User: A loop phenylalanine on this winged helix-turn-helix domain-containing protein from Thermoleophilia is surrounded by a nanobody's CDR3 and framework residues. What else does the site want?

Target: MEAATTGQGERLRAGELEVRPDEFLAVAAGERLELTARELELLTALLRRAGRIVSREELHVSVWGAPYRKSDRSVDVYVGKLRQKLEDALPGRRFIHTHFGFGYRLQAEFRP

Starting nanobody: QWQLVESGGGLVQAGGSLRLSCTASGFTVIEEAMGWYRQTAGNEREWVAFIYSGWSTDYADSVKGRFTISRDNAKNTVYLQMNSLKPEDTAVYYCAAYDYRGNKDYAYWGQGTPVTVSS

Folding the sequences together gives this model.
């Protein structure tokens, strides 16, 4: 996905979650989420691929700009941080789902 | 602690149907993403079907339209209904559960239930 031009910044949505990467902004149900730059980059990468199972290798290249090594836990650590912040902001929802052996998928699901 | 027990496997003729069950203890199946995997000899486990904490489901292309994953929350059980079975579906089928709050790529597995589809 190519980013929109000046004045028409990209807007990425899943349920009540919206990210505007050009503005360094993430909102949950209209309220700003306080994310670090790395957290925002990971969330953006997942949202651009919403509904797709995305490998750790692809996420690592997209966010860290370097090849993934098997011992590298950076993607998993930041998924955990994002999950906690998203659950705190939207307790009725889950977004980042683990697909064992394949990677992660961003998809808004109700939390029962 | 989390435990999963599969049942319902067996021998069936091609074109037939089987229903696999996965009964959970230590957690509530409605709260977690759960999936079915299968494994043939000499190969890695492959994903078959997922059901998310909400209502969403997804399937591998090879089983779409033939297999259905579902929950029975009162029995704390997830099912895989397998219709129009083919010899290529022969495998050991495993149920998996994913602790959403977990901080690692870790699945809890059942013991597996073998399915043989005869031609």
């Amino acid at each position: 996905m190519e980013a929109a031009t000046t004045g028409q910044g990209e807007r990425l949505r899943a349920g009540e979650l919206e990210v505007r990467p050009d503005e360094f902004l993430a909102v949950a149900a209209g309220e700003r989420l306080e994310l670090t730059a790395r957290e925002l980059e990971l969330l953006t990468a997942l949202l651009r691929r919403a509904g797709r199972i995305v490998s750790r290798e692809e996420l690592h290249v997209s966010v860290w700009g370097a090849p993934y090594r098997k011992s590298d836990r950076s993607v998993d650590v930041y998924v955990g941080k994002l999950r906690q912040k998203l659950e705190d902001a939207l307790p009725g929802r889950r977004f980042i789902h683990t697909h064992f052996g394949f990677g992660y998928r961003l998809q808004a699901e109700f939390r029962p | 602690q989390w435990q999963l027990v599969e049942s319902g496997g067996g021998l069936v003729q091609a074109g037939g149907s089987l229903r696999l069950s996965c009964t959970a203890s230590g957690f509530t199946v409605i709260e977690e993403a759960m999936g079915w995997y299968r494994q043939t000899a000499g190969n890695e486990r492959e994903w078959v079907a997922f059901i998310y904490s909400g209502w969403s489901t997804d399937y591998a292309d090879s089983v779409k339209g033939r297999f259905t994953i579902s929950r029975d929350n009162a029995k704390n059980t997830v099912y895989l209904q397998m219709n129009s079975l083919k010899p290529e579906d022969t495998a050991v089928y495993y149920c998996a559960a994913y602790d959403y709050r977990g901080n690692k790529d870790y699945a809890y597995w059942g013991q597996g239930t073998p399915v043989t589809v005869s031609s």

Advisor: Comparing each mutant with the incumbent, the best design so far, offers clues. Replacements carry forward only when their mutant ranks higher. All structures and binding effects here are a prediction model's plausible guesses, not measurements.

User: What does E31->Y do in the binder's CDR1? The E31 backbone hydrogen-bonds to target R94.

Advisor: It is predicted to diminish binding. No reliable pose emerges, so contacts cannot explain why.

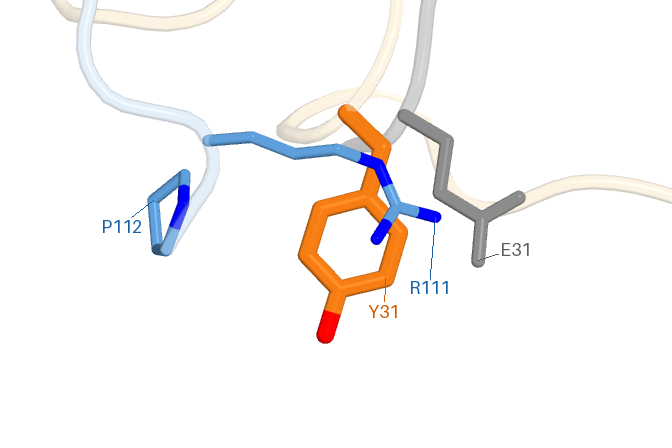
E31->Y near target R111 and P112, with the old side chain gray, the new one orange and target residues blue. The close-ups each come from a single predicted structure, whose polar contacts are dashed; a bond that most other predictions lack is treated as absent in the text.

User: And W55->G + D58->L in CDR2? W55 grazes target E109, and D58 forms a salt bridge with target R105.

Advisor: This mutant ranks higher and becomes the incumbent. L58 rests against target I53 and R105, and binder W47 also reaches I53. A hydrophobic patch may be worth more than the salt bridge, though neither replacement is tested alone.

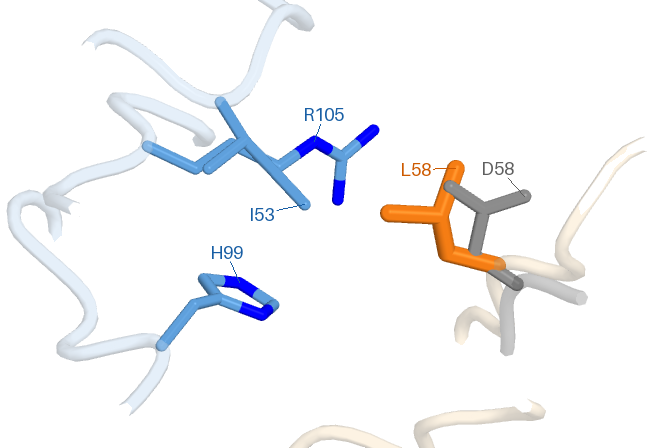
D58->L beside target I53, H99 and R105.

User: What about E31->L + F50->Q + G54->K? E31 bonds to target R94, F50 lies against target H99, and the G54 backbone bonds to target E109 and F110.

Advisor: Predicted binding is greatly reduced. The pose is uncertain, and blame cannot be assigned among the three.

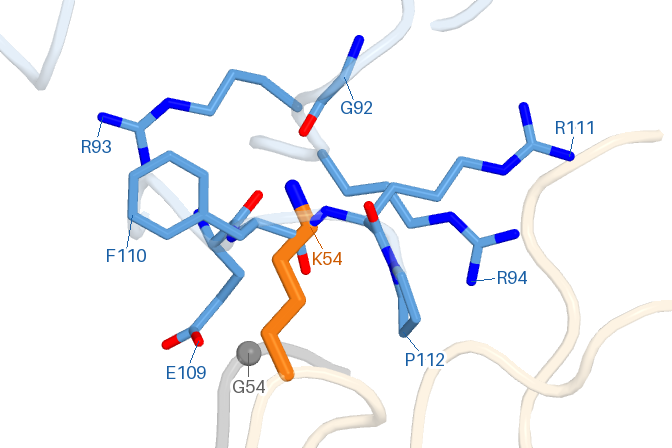
G54->K, overlaid on the incumbent's pose, near target E109, F110 and R111.

User: S56 in CDR2 hydrogen-bonds to target E109. How does S56->H fare?

Advisor: It is expected to be a much weaker binder. There is no dependable pose, but a ring may fit poorly where a small hydroxyl sits.

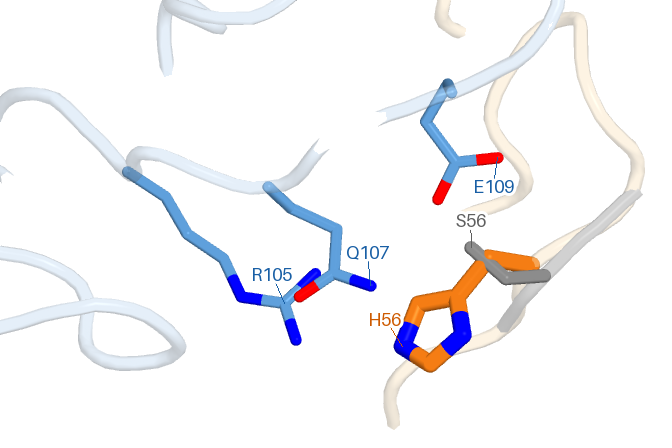
S56->H, overlaid on the incumbent's pose, near target R105, Q107 and E109.

User: And A33->D + S53->A + Y98->I, one in each CDR? A33 has no steady partner, S53 contacts target F110 and P112, and Y98 covers target T98, H99 and F100.

Advisor: The trio is predicted to boost binding greatly and carries forward. D33 forms a salt bridge with target R94 and a hydrogen bond with H97. A53 meets target R111, while I98 only brushes target T98 and F100. The new charge pair is a plausible contributor, but the credit belongs to the set.

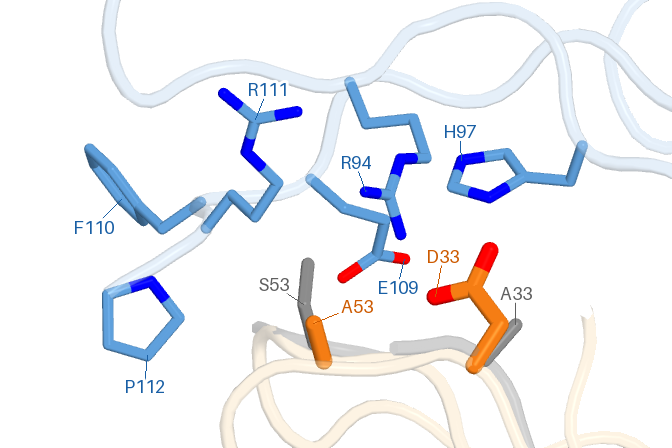
S53->A and A33->D with target R94, H97 and R111.

User: N103 in CDR3 makes no lasting contact. Does N103->H matter?

Advisor: Predicted binding is essentially unchanged, so N103 stays. Histidine finds no partner either, which probably explains the tie.

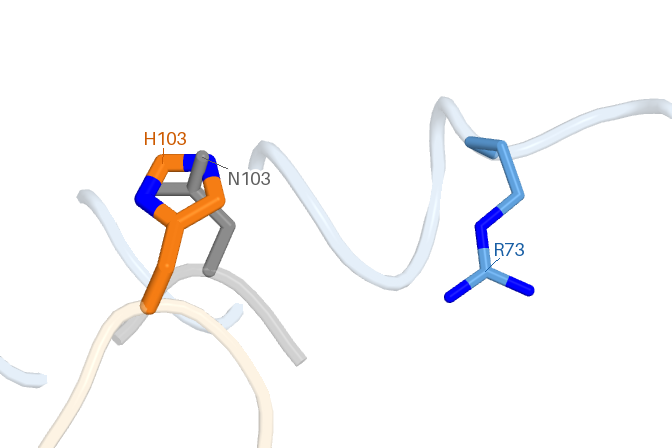
N103->H near target R73.

User: What about I98->Q + N103->Y? I98 skims target T98 and F100, while N103 is unengaged.

Advisor: This ranks lower. Q98 sits against target T98, and Y103 grazes target D76, G80 and Y104. Binder G54, Y100 and D105 each lose a polar contact, which may outweigh the gains.

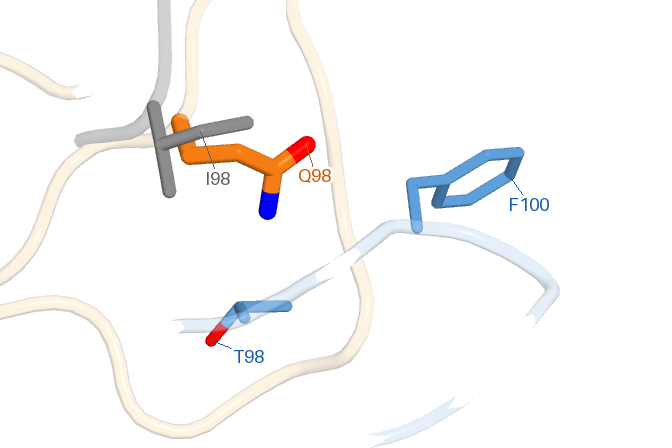
I98->Q beside target T98 and F100.

User: And I98->T + K104->Q? I98 has those same light contacts, and K104 has no regular partner.

Advisor: It ranks about level, and the incumbent stays. Q104 hydrogen-bonds to target R56, R83 and T98, but losses elsewhere, including binder D105's salt bridge to target R83, may cancel the benefit.

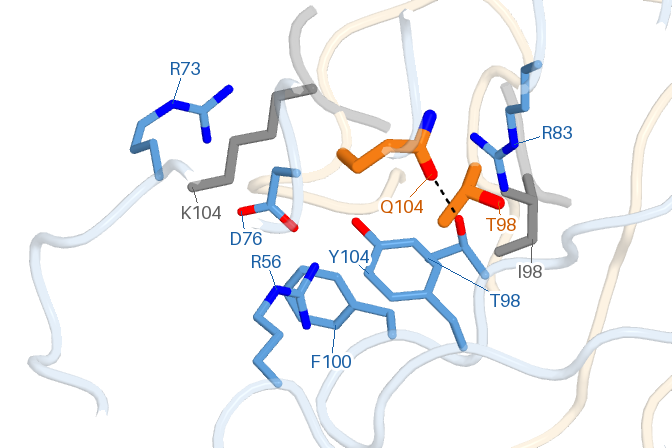
K104->Q and I98->T with target R56, R83, T98 and F100.

User: E31 now only brushes target R94 and R111. What does E31->R do?

Advisor: It is predicted to improve binding, giving a new incumbent. R31 bonds through its backbone to target R111, and its side chain reaches the backbone of target P112. These hydrogen bonds apparently outweigh having two positive charges close together.

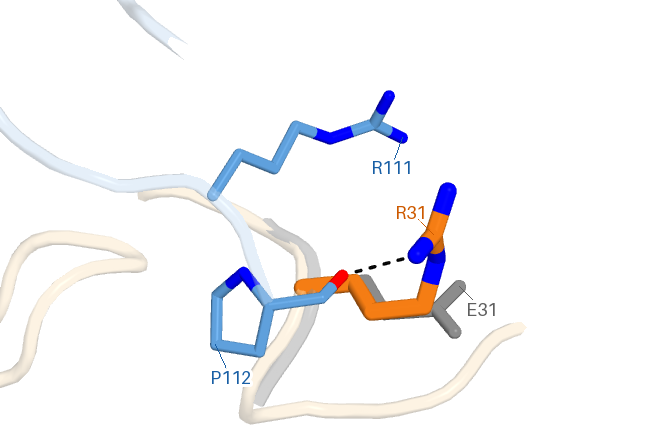
E31->R beside target R111 and P112.

User: How about R31->W + F50->Q + G102->S? R31 holds target R111 and P112, F50 contacts target H99, and G102 has no steady contact.

Advisor: A much weaker binder is expected. W31 contacts target R94 and R111, Q50 bonds to target T98 and H99, and S102 to target R83. Binder E32 and D33 each lose a salt bridge, so the new bonds seem a poor exchange.

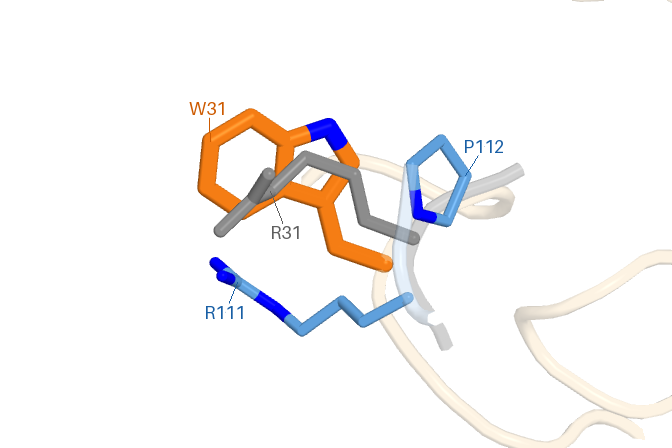
R31->W beside target R111 and P112.

User: And D33->S + G55->Y + L58->R? D33 pairs with target R94 and H97, G55 grazes target E109, and L58 lies against target I53 and R105.

Advisor: This ranks far lower, with no trustworthy pose. Removing an acid near target R94 or adding a positive charge near R105 could each hurt, but that is conjecture.

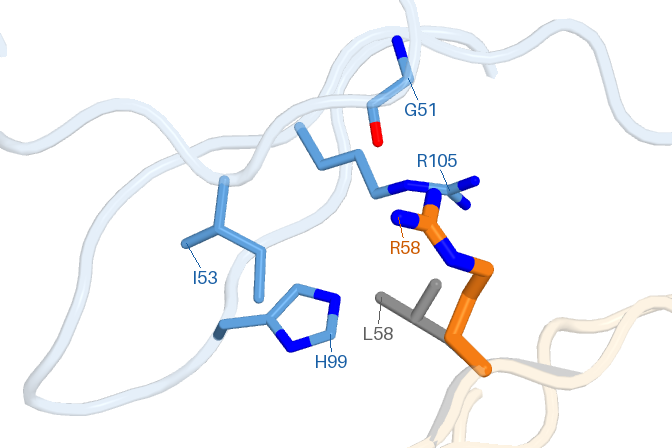
L58->R, overlaid on the incumbent's pose, near target I53, H99 and R105.

User: What of E32->K + D33->N + F50->M? E32 forms salt bridges with target R94 and R111, D33 engages target R94 and H97, and F50 touches target H99.

Advisor: Together they are predicted to impair binding. N33 keeps the bond to target H97 and M50 still meets target H99, but K32 has no partner. Losing both acids is the likely cost, even though binder D99 now pairs with target R94.

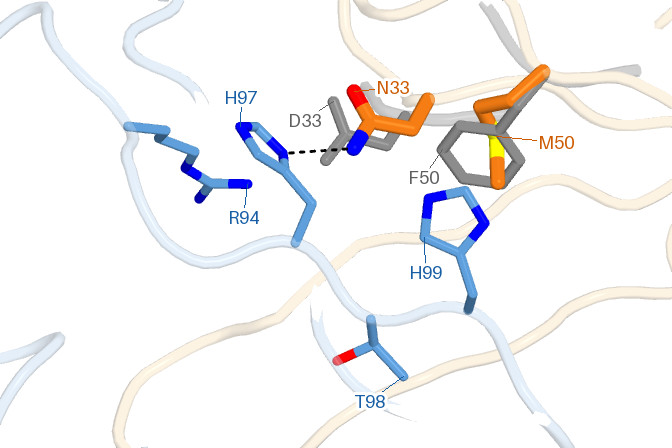
D33->N and F50->M with target R94, H97 and H99.

User: And D33->Q alone, at that contact with target R94 and H97?

Advisor: Predicted binding is sharply reduced. Q33 bonds to the backbone of target T98 instead, and binder R31 and E32 lose contacts too. This suggests that aspartate's charge and short reach help seat CDR1.

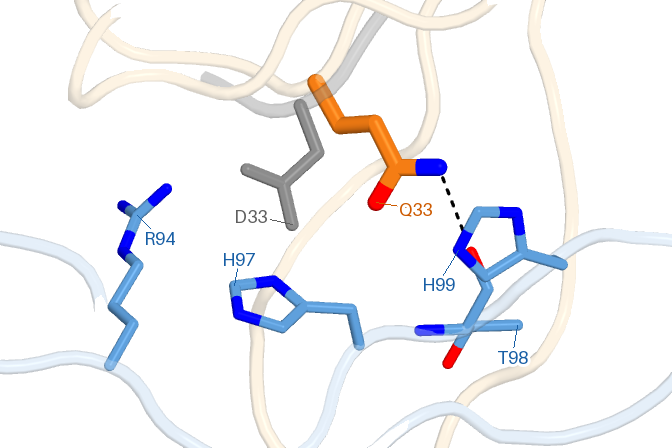
D33->Q among target R94, H97, T98 and H99.

User: What about E32->Q + S56->H + A107->I? E32 pairs with target R94 and R111, S56 bonds to target E109, and A107 touches target F100.

Advisor: The mutant ranks lower. H56 and I107 lie against the same partners, while Q32 disengages. Lost salt bridges may contribute, but the contacts do not explain why the drop is smaller than with S56->H alone.

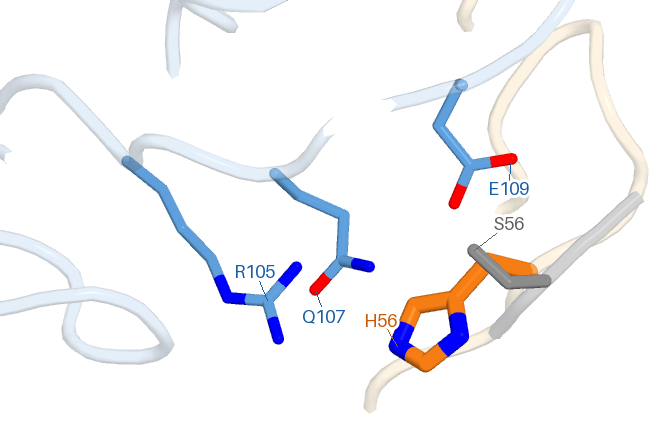
S56->H near target R105, Q107 and E109.

User: And G55->I + K104->Q + D105->L? G55 and K104 graze target E109 and R73 respectively, while D105 pairs with target R83 and bonds to T98.

Advisor: This is expected to be a weaker binder. I55 and Q104 find no partners, and L105 rests on target T98 and F100. Leucine cannot replace the acid's polar bonds, which may matter, as may binder G54's lost bond to target F110.

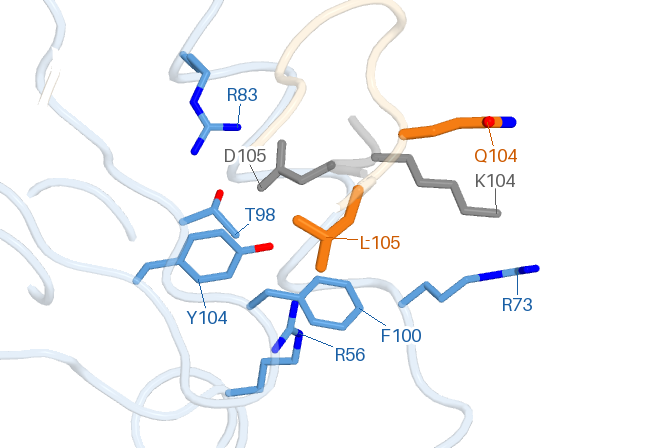
D105->L and K104->Q with target R73, R83, T98 and F100.

User: How does R31->M + G54->L + D105->S do? R31 bonds to target R111 and P112, G54 to target F110, and D105 to target R83 and T98.

Advisor: It is predicted to diminish binding severely. M31 disengages, L54 merely skims target E109 and R111, and S105 keeps target T98 but not R83. Binder E32 and D33 also lose their salt bridges, suggesting disruption across all three loops.

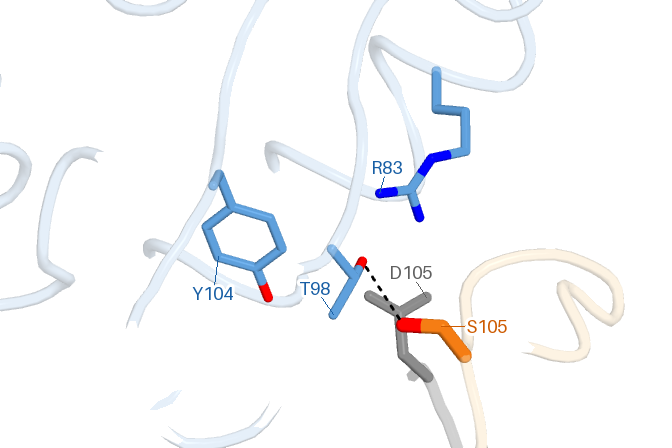
D105->S beside target R83, T98 and Y104.

User: Which design is best overall?

Advisor: The incumbent, carrying E31->R + A33->D + S53->A + W55->G + D58->L + Y98->I. It ranks far above the start, and its interface is confidently predicted.

Final nanobody: QWQLVESGGGLVQAGGSLRLSCTASGFTVIREDMGWYRQTAGNEREWVAFIYAGGSTLYADSVKGRFTISRDNAKNTVYLQMNSLKPEDTAVYYCAAIDYRGNKDYAYWGQGTPVTVSS

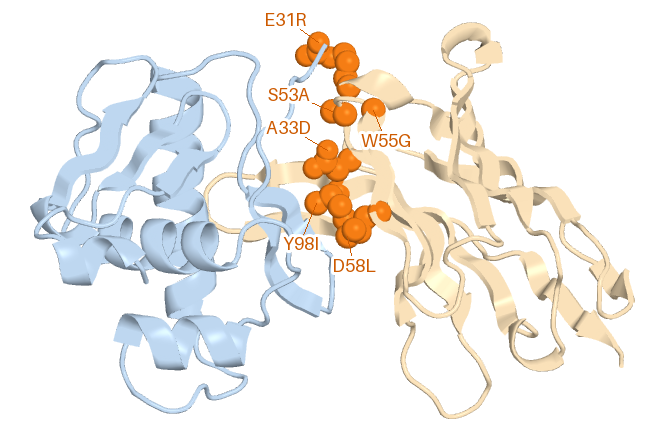
The whole final complex, with the target pale blue, the binder pale orange and side chains that differ from the start as orange spheres.

User: So what does this target want?

Advisor: The predictions favor binder acids facing target arginines: E32 and D33 at R94, and D105 at R83. The evidence is clearest for D33. Arginine suits binder position 31, reaching the end of the target chain.

In CDR2, they favor small G54 and S56 along target F110 and E109, aromatic F50 and Y52 by target H99 and H97, and leucine at 58 against target I53. Binder Y37, W47, A107 and W109 surround target F100 and F102, while binder Y100 lies on target R83, R94 and T98, though most of these are never varied.

They disfavor removing the acids, enlarging binder positions 54 and 56, or putting an aromatic at 31, with the caution that much of this rests on combined replacements.